How does a protein grip a surface where acidic side chains lie right beside greasy ones? The hydrophobic groups gain from being covered, but a carboxylate that loses its water needs hydrogen bonds or a countercharge in return. That is the problem a nanobody faces at this site on a bacterial nitroreductase family deazaflavin-dependent oxidoreductase.

The target sequence is: MNWKYFGKVHKLLYQLSGGRLGSRMGWIDVALVSVVGRKSGKLRTVPIACYPYRDSIAVSASNSGLDAHPAWYLNMKANPEVSVQFGRERFRALAEEVPDEEREALWQDIVEINHHQGEYLQQTKRKIPLLWFRRLD

The starting nanobody is: EVQLVESGGGLVQPGGSLRLSCAASGFTSNRPLSSWVRQAPGKGLEWVSYITRSGRFTNYADSVKGRFTISRDNSKNTLYLQMNSLRAEDTASYYCARGHPDDPPKTVWGQGTLVTVSS

Predicted complex (target, then binder):
């Protein structure tokens, strides 16, 4: 799966429909997450596959198995306050690492839902971070 | 070795309900996703729903969301699909599957059970 080509058309459909279209890719839910770019200072909005976690959602920084972290992960590490659109719901959040004690169980559920995540882990030497979005409002 | 056997299909009127069952034997340590997939006459396969091993995550195709409910009973090693408010377009053979429906060589399939929705 090549996530690099996912972006602009999917984002546009999601935004224009108010979350009625583009909130899912097959059976996998997708959120739009906005974060300030660490280099540009500009707001960047990306569609990211997401999974339920606590009262919010979690995301995997798999970057399709590439050895480099995805740009949105690096941006969120530098600027952790994000805006999230999940379907029709919008909220502000802090991007945080999933606690180590919960990570493995969540990872197993994620790989079960999205089998490419397990394939990506085998393709890269980096540890794949799991982030979740702790609600601020 | 996993073997899957579906049951509970039949003829039902529009607006009616059916509950499909999928008994699994030889449960695999791979713990693949448990899914329902359907095939209408003359059509391709359409994913319907999944549930994770933990039961924590479920999801549904938009065409069935709000009408169908997937569940599991670990004590009976059985997957269920409760189908309410059935419509003619739900007429299909329903298959349970272990694995990802978009990766057929790695997916274990049942034999299917026919659901016909007709007045």
């Amino acid at each position: 799966m090549n996530w690099k080509y996912f972006g602009k058309v999917h984002k546009l459909l999601y935004q224009l429909s108010g979350g009625r279209l583009g909130s899912r890719m097959g059976w996998i839910d997708v959120a739009l997450v906005s974060v300030v770019g660490r280099k540009s200072g500009k707001l960047r909005t990306v569609p990211i596959a997401c999974y339920p976690y606590r009262d919010s959602i979690a995301v995997s920084a798999s970057n399709s198995g590439l050895d480099a972290h995805p740009a949105w992960y690096l941006n969120m590490k530098a600027n952790p306050e994000v805006s999230v659109q999940f379907g029709r719901e919008r909220f502000r959040a802090l991007a945080e690492e999933v606690p180590d004690e919960e990570r493995e169980a969540l990872w197993q559920d994620i790989v079960e839902i999205n089998h490419h995540q397990g394939e990506y882990l085998q393709q890269t030497k980096r540890k794949i971070p799991l982030l979740w979005f702790r609600r601020l409002d | 070795e996993v073997q899957l056997v579906e049951s509970g299909g039949g003829l039902v009127q529009p607006g009616g309900s059916l509950r499909l069952s999928c008994a699994a034997s030889g449960f695999t340590s791979n713990r693949p996703l448990s899914s329902w997939v359907r095939q209408a006459p003359g059509k391709g396969l359409e994913w319907v729903s999944y549930i994770t091993r933990s039961g924590r995550f479920t999801n549904y195709a938009d065409s069935v969301k709000g009408r169908f409910t997937i569940s599991r009973d670990n004590s009976k090693n059985t997957l269920y699909l409760q189908m309410n408010s059935l419509r003619a377009e739900d007429t299909a053979s329903y298959y349970c599957a272990r694995g990802h429906p978009d990766d057929p060589p790695k997916t274990v399939w049942g034999q299917g059970t026919l659901v016909t929705v007709s007045s």

Residues are numbered sequentially along each chain, not by an antibody scheme. All structures here are computed, and each change in binding reflects how a structure prediction model rates the interface, not a measurement.

At the start, the binder's CDR2 faces the target's Asp109, Glu112 and Ile113, while the binder's Trp47, Tyr50 and CDR3 gather around the target's Trp27. Every substitution is in the binder, and each mutant is built on and compared with the running best, initially the starting design.

With Arg31Lys and Leu33Lys in CDR1, the nanobody is predicted to bind more weakly. Arg31 only grazes the target's Glu112, whereas Leu33 rests against it. A lysine near a glutamate looks attractive, but it may trade useful nonpolar packing for a charge that is costly to bury. The mutant has no reliable pose in which to check this, and the starting design stays.

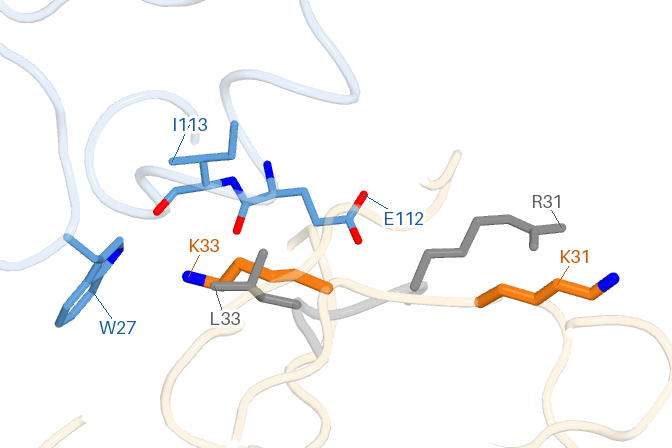
Arg31Lys and Leu33Lys, overlaid on the earlier pose near Trp27, Glu112 and Ile113, with old side chains gray, new ones orange and target residues blue. The close-ups each come from a single predicted structure, whose polar contacts are dashed; some don't hold up in repeat predictions, and the text doesn't count them.

Arg56Asp in CDR2 and Pro101Ser in CDR3 have a negative predicted effect. Arg56 forms a salt bridge with the target's Asp109, so an aspartate would put like charges together, and Pro101 lies against the target's Trp27. Charge repulsion is a plausible cause, though the new pose is too uncertain to show it. Neither substitution is kept.

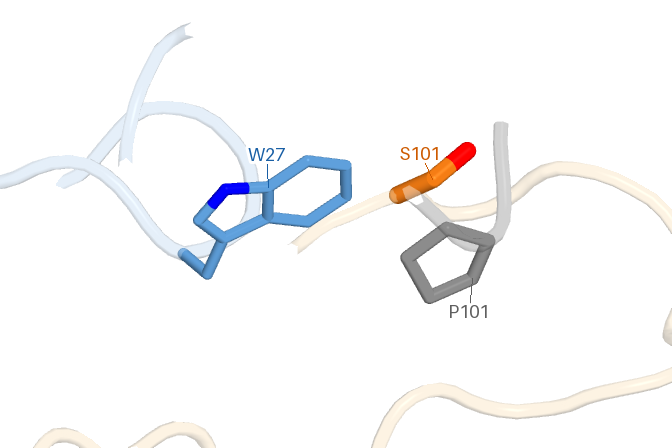
Pro101Ser, overlaid on the earlier pose beside the target's Trp27.

The mutant with Pro32Gly in CDR1 and Phe57Ile in CDR2 is expected to be a stronger binder. Position 32 just brushes the target's Glu112 before and after. Ile57 keeps the phenylalanine's contacts with the target's Pro52, Asp109 and Ile113 but gives up Leu106, and the binder's Arg56 gains a hydrogen bond to the backbone of the target's Ala105. A smaller hydrophobe and a more flexible CDR1 may let the loops settle, although the two effects cannot be separated. This becomes the running best.

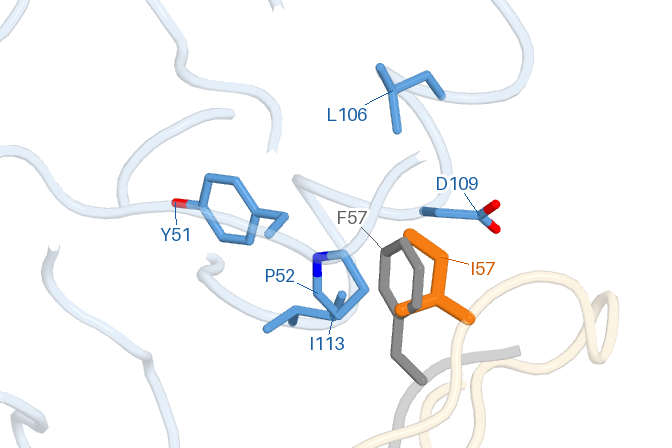
Phe57Ile among the target's Tyr51, Pro52, Leu106, Asp109 and Ile113.

Pro101Gly and Asp102Ser, both in CDR3, are predicted to stabilize the complex. Both old residues lie on the target's Trp27. Gly101 now has no lasting contact, Ser102 barely reaches the target's His115, and the binder's His100 loses a hydrogen bond to the backbone of the target's Ile113. These losses do not explain the gain, though taking a carboxylate off a tryptophan could relieve a desolvation cost. Both substitutions are carried forward.

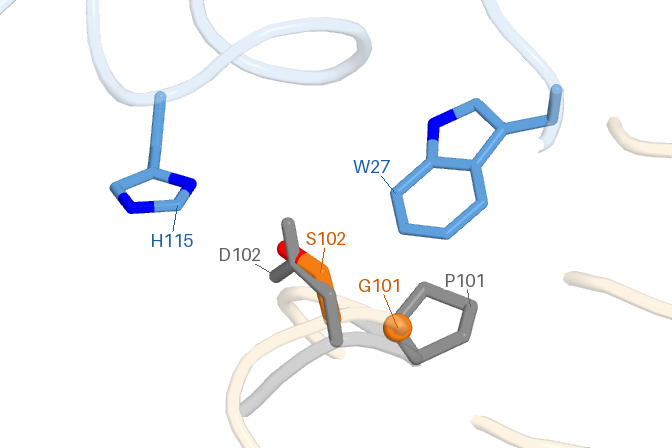
Pro101Gly and Asp102Ser near the target's Trp27 and His115.

Next, Arg53Ser and Asn59Arg in CDR2 give a mutant predicted to bind more tightly. Ser53 preserves the hydrogen bond from its backbone to the target's Glu112 and adds one from its hydroxyl. Where Asn59 hydrogen-bonds to the target's Asp29, Arg59 makes a salt bridge and also leans on the target's Pro52. The pose shifts, bringing new hydrogen bonds from the binder's Gly32 backbone to the target's Glu112 and from the binder's Thr52 to the target's Asp109. Three carboxylates now have better partners, which probably accounts for the gain. The pair joins the running best.

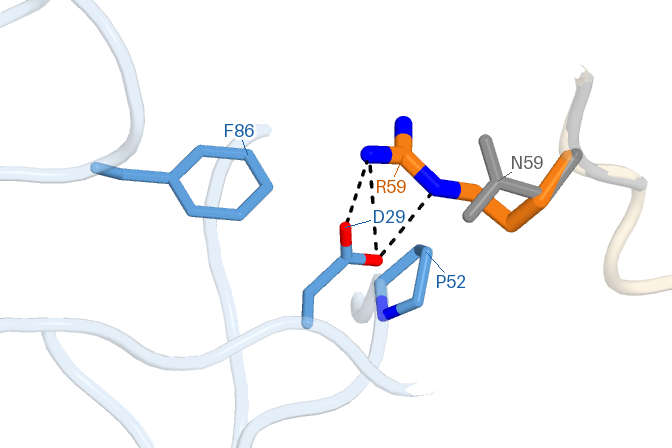
Asn59Arg with the target's Asp29, Pro52 and Phe86, the old binder overlaid on the new pose.

For Thr52Lys with Ser54His, again in CDR2, the predicted effect is strongly negative. Both original hydroxyls hydrogen-bond to the target's Asp109, and Thr52 also fits against that residue and Ile113. No dependable pose emerges for the mutant. Longer side chains presumably lack room here, whatever their attraction to an acid, and the running best is unchanged.

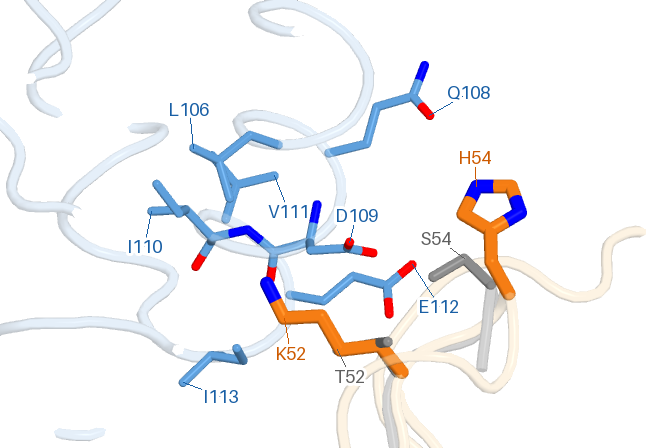
Thr52Lys and Ser54His, overlaid on the earlier pose near the target's Asp109, Glu112 and Ile113.

Tyr50Phe and Thr52Arg are predicted to destabilize the complex severely. The binder's Tyr50 sits against the target's Trp27 and Ile113, and phenylalanine removes only its hydroxyl. Arginine is the more drastic change, replacing the compact partner of the target's Asp109 with a long cation. Crowding is again a reasonable guess, but the model cannot place this mutant with confidence, and both substitutions are dropped.

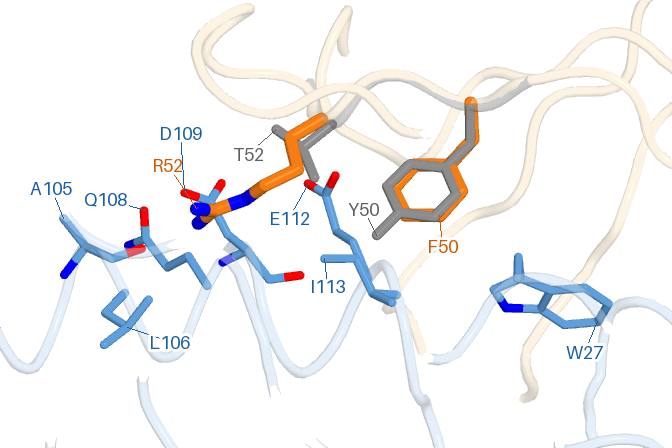
Tyr50Phe and Thr52Arg, overlaid on the earlier pose near the target's Trp27, Asp109, Glu112 and Ile113.

Combining Thr52Ile with Arg59Asn yields what is expected to be a weaker binder. Ile52 touches the target's Asp109, Glu112 and Ile113 but cannot offer threonine's hydrogen bond, and Asn59 reduces the salt bridge with the target's Asp29 to a hydrogen bond. As the pose moves, the binder's Gly32, Ser54 and Arg56 each lose a hydrogen bond, while its Asp62 gains a salt bridge to the target's Arg24. Covering acids with hydrocarbon seems a poor exchange for bonding to them. The running best stands.

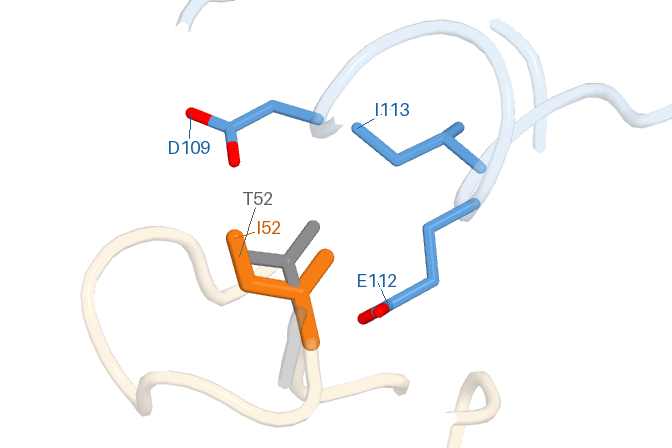
Thr52Ile against the target's Asp109, Glu112 and Ile113.

Ser53Arg with Arg56Pro is predicted to be very harmful. The first removes a hydroxyl bonded to the target's Glu112. The second removes the salt bridge to the target's Asp109 and the side chain's contacts with Ala105, and it constrains the CDR2 backbone. The resulting pose is unreliable. Since earlier designs accommodate Arg53, proline is the likelier cause, but that is an inference. Neither is retained.

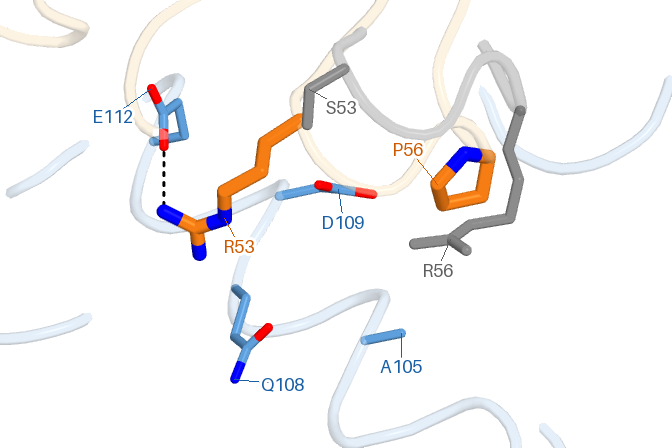
Ser53Arg and Arg56Pro beside the target's Ala105, Gln108, Asp109 and Glu112.

Ala97Trp and Asp103Thr in CDR3 make a mutant predicted to bind more weakly. Ala97 has no regular target contact, whereas Trp97 reaches the target's Trp27. Thr103 escapes the aspartate's unfavorable closeness to the target's Glu119 but forfeits its hydrogen bond to Gln122. The pose also shifts, perhaps to fit the large ring. An added aromatic contact and one less repulsion evidently do not guarantee a gain, and the pair is set aside.

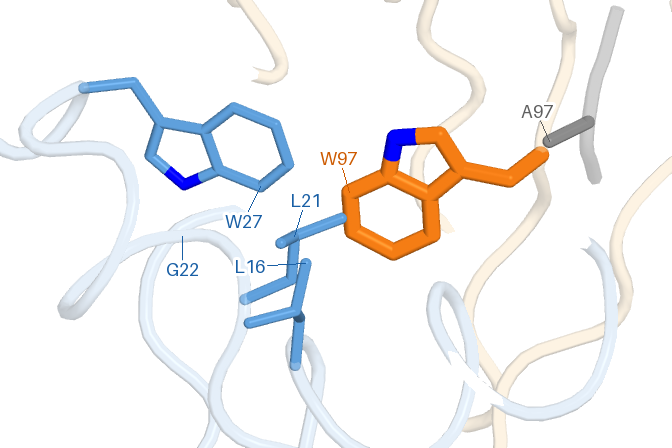
Ala97Trp near the target's Leu16, Leu21, Gly22 and Trp27.

Arg59Asn paired with Thr107Phe in CDR3 is predicted to be harmless, leaving binding about the same. Asn59 again hydrogen-bonds to the target's Asp29 in place of the salt bridge. Phe107 reaches the target's Trp27, which the threonine does not, and the binder's Leu33 now meets that ring too. The extra packing may offset the lost charge pair, or both substitutions may matter little. The running best keeps Arg59 and Thr107.

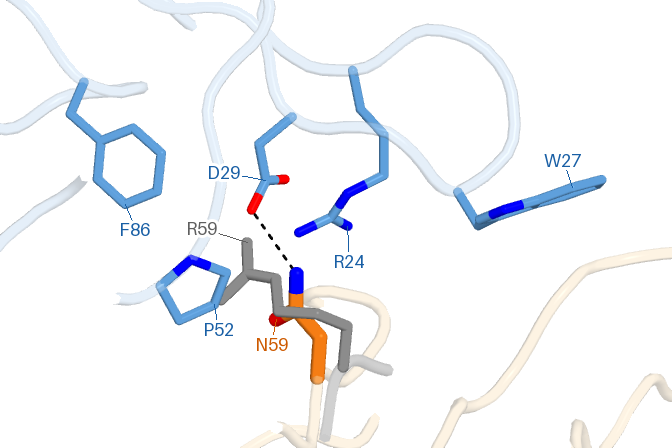
Arg59Asn with the target's Arg24, Trp27, Asp29, Pro52 and Phe86.

With Ser54His and Arg56His, the nanobody is expected to be a much weaker binder. Both histidines hydrogen-bond to the target's Asp109 and touch Ala105, and the backbones of binder residues 53 to 56 also bond to that aspartate. However, the Arg56 salt bridge is gone. In the altered pose, the binder's Leu33 leaves the target's Glu112 and Ile113, and the binder's Thr52 also leaves Ile113. The new bonds appear to come at the expense of neighboring packing, and the mutant is discarded.

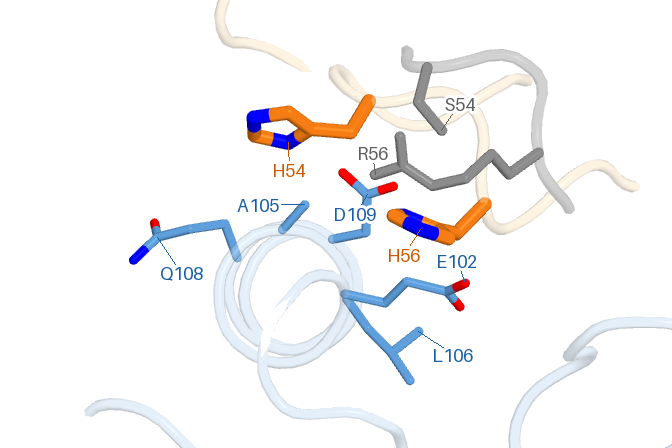
Ser54His and Arg56His near the target's Ala105, Leu106, Gln108 and Asp109.

The predicted effect of Gly32Leu with Tyr50Phe is sharply negative. Leu32 loses glycine's backbone hydrogen bond to the target's Glu112 and finds no stable contact of its own. Phe50 still meets the target's Trp27 and Ile113 and adds Glu112. The binder shifts, its Arg59 gaining a bond to the backbone of the target's Trp27 while its Leu33 comes off the target's Glu112 and Ile113. Leucine may distort CDR1, though the missing tyrosine hydroxyl could also matter. The running best remains.

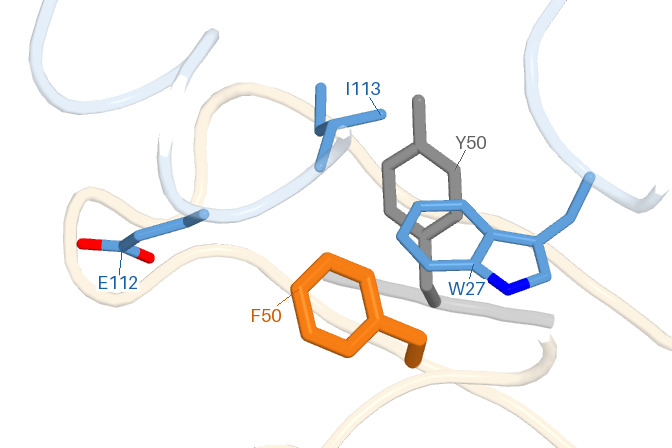
Tyr50Phe beside the target's Trp27, Glu112 and Ile113.

Tyr50Ser, together with Pro104Gln in CDR3, is predicted to destabilize the complex greatly. Position 104 makes no consistent contact in either form. Ser50 is too short to span the target's Trp27 and Ile113 and merely skims Met25. The pose changes, the binder's His100 settling on the target's His115 and the binder's Leu33 leaving the target's Ile113. Loss of the aromatic ring is the simplest explanation, and neither substitution is adopted.

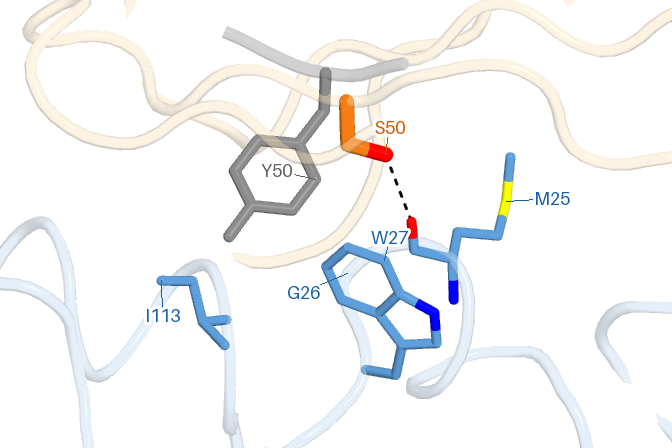
Tyr50Ser near the target's Met25, Gly26, Trp27 and Ile113.

Ala97Pro and Thr107Ile, at the two ends of CDR3, are predicted to be highly harmful. Neither position holds a steady target contact before or after, so contacts do not explain the result. The pose does move, possibly because proline disturbs the strand that supports the loop. This pair is not kept.

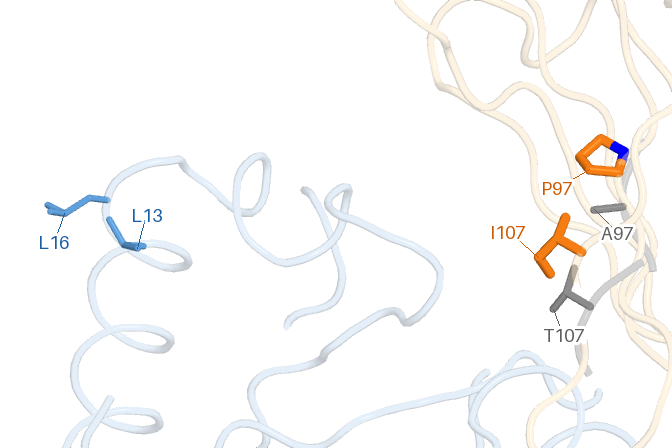
Ala97Pro and Thr107Ile with the target's Leu13 and Leu16.

The best design overall carries Pro32Gly, Arg53Ser, Phe57Ile, Asn59Arg, Pro101Gly and Asp102Ser. It has a confidently modelled interface and is predicted to bind far more tightly than the start.

Its sequence is: EVQLVESGGGLVQPGGSLRLSCAASGFTSNRGLSSWVRQAPGKGLEWVSYITSSGRITRYADSVKGRFTISRDNSKNTLYLQMNSLRAEDTASYYCARGHGSDPPKTVWGQGTLVTVSS

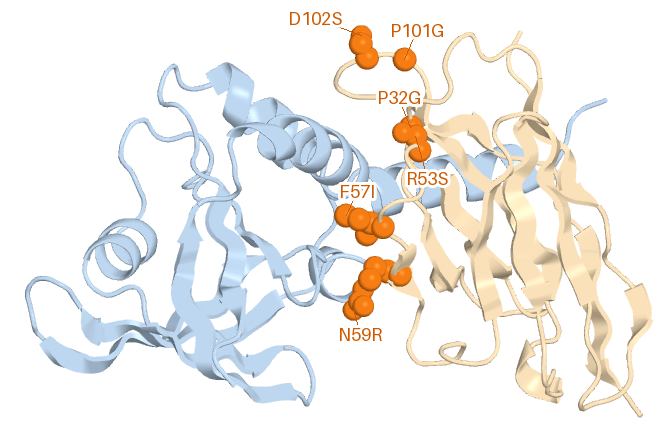
The whole final complex, with the target pale blue, the binder pale orange and side chains that differ from the start as orange spheres.

What does this target want? Substitutions come in pairs, so preferences at single positions are inferred. The predictions favor an interface centered on CDR2, with small hydroxyl side chains meeting the acids: the binder's Thr52 and Ser54 for the target's Asp109, and Ser53, helped by the Gly32 backbone, for the target's Glu112. Arginines suit the flanks, at binder position 56 for the target's Asp109 and, less decisively, at 59 for Asp29. The nonpolar surface calls for an aromatic binder Tyr50 across the target's Trp27 and Ile113, with the binder's Trp47 on the tryptophan and its Leu33 and Ile57 on the isoleucine. Small residues suit binder positions 101 and 102.

The predictions disfavor larger side chains at binder positions 32, 52 and 54, lysine at 33, loss of the ring at 50 or the arginine at 56, and tryptophan or proline at 97. Above all, they favor pairing the target's carboxylates in ways that leave the hydrophobic packing beside them intact.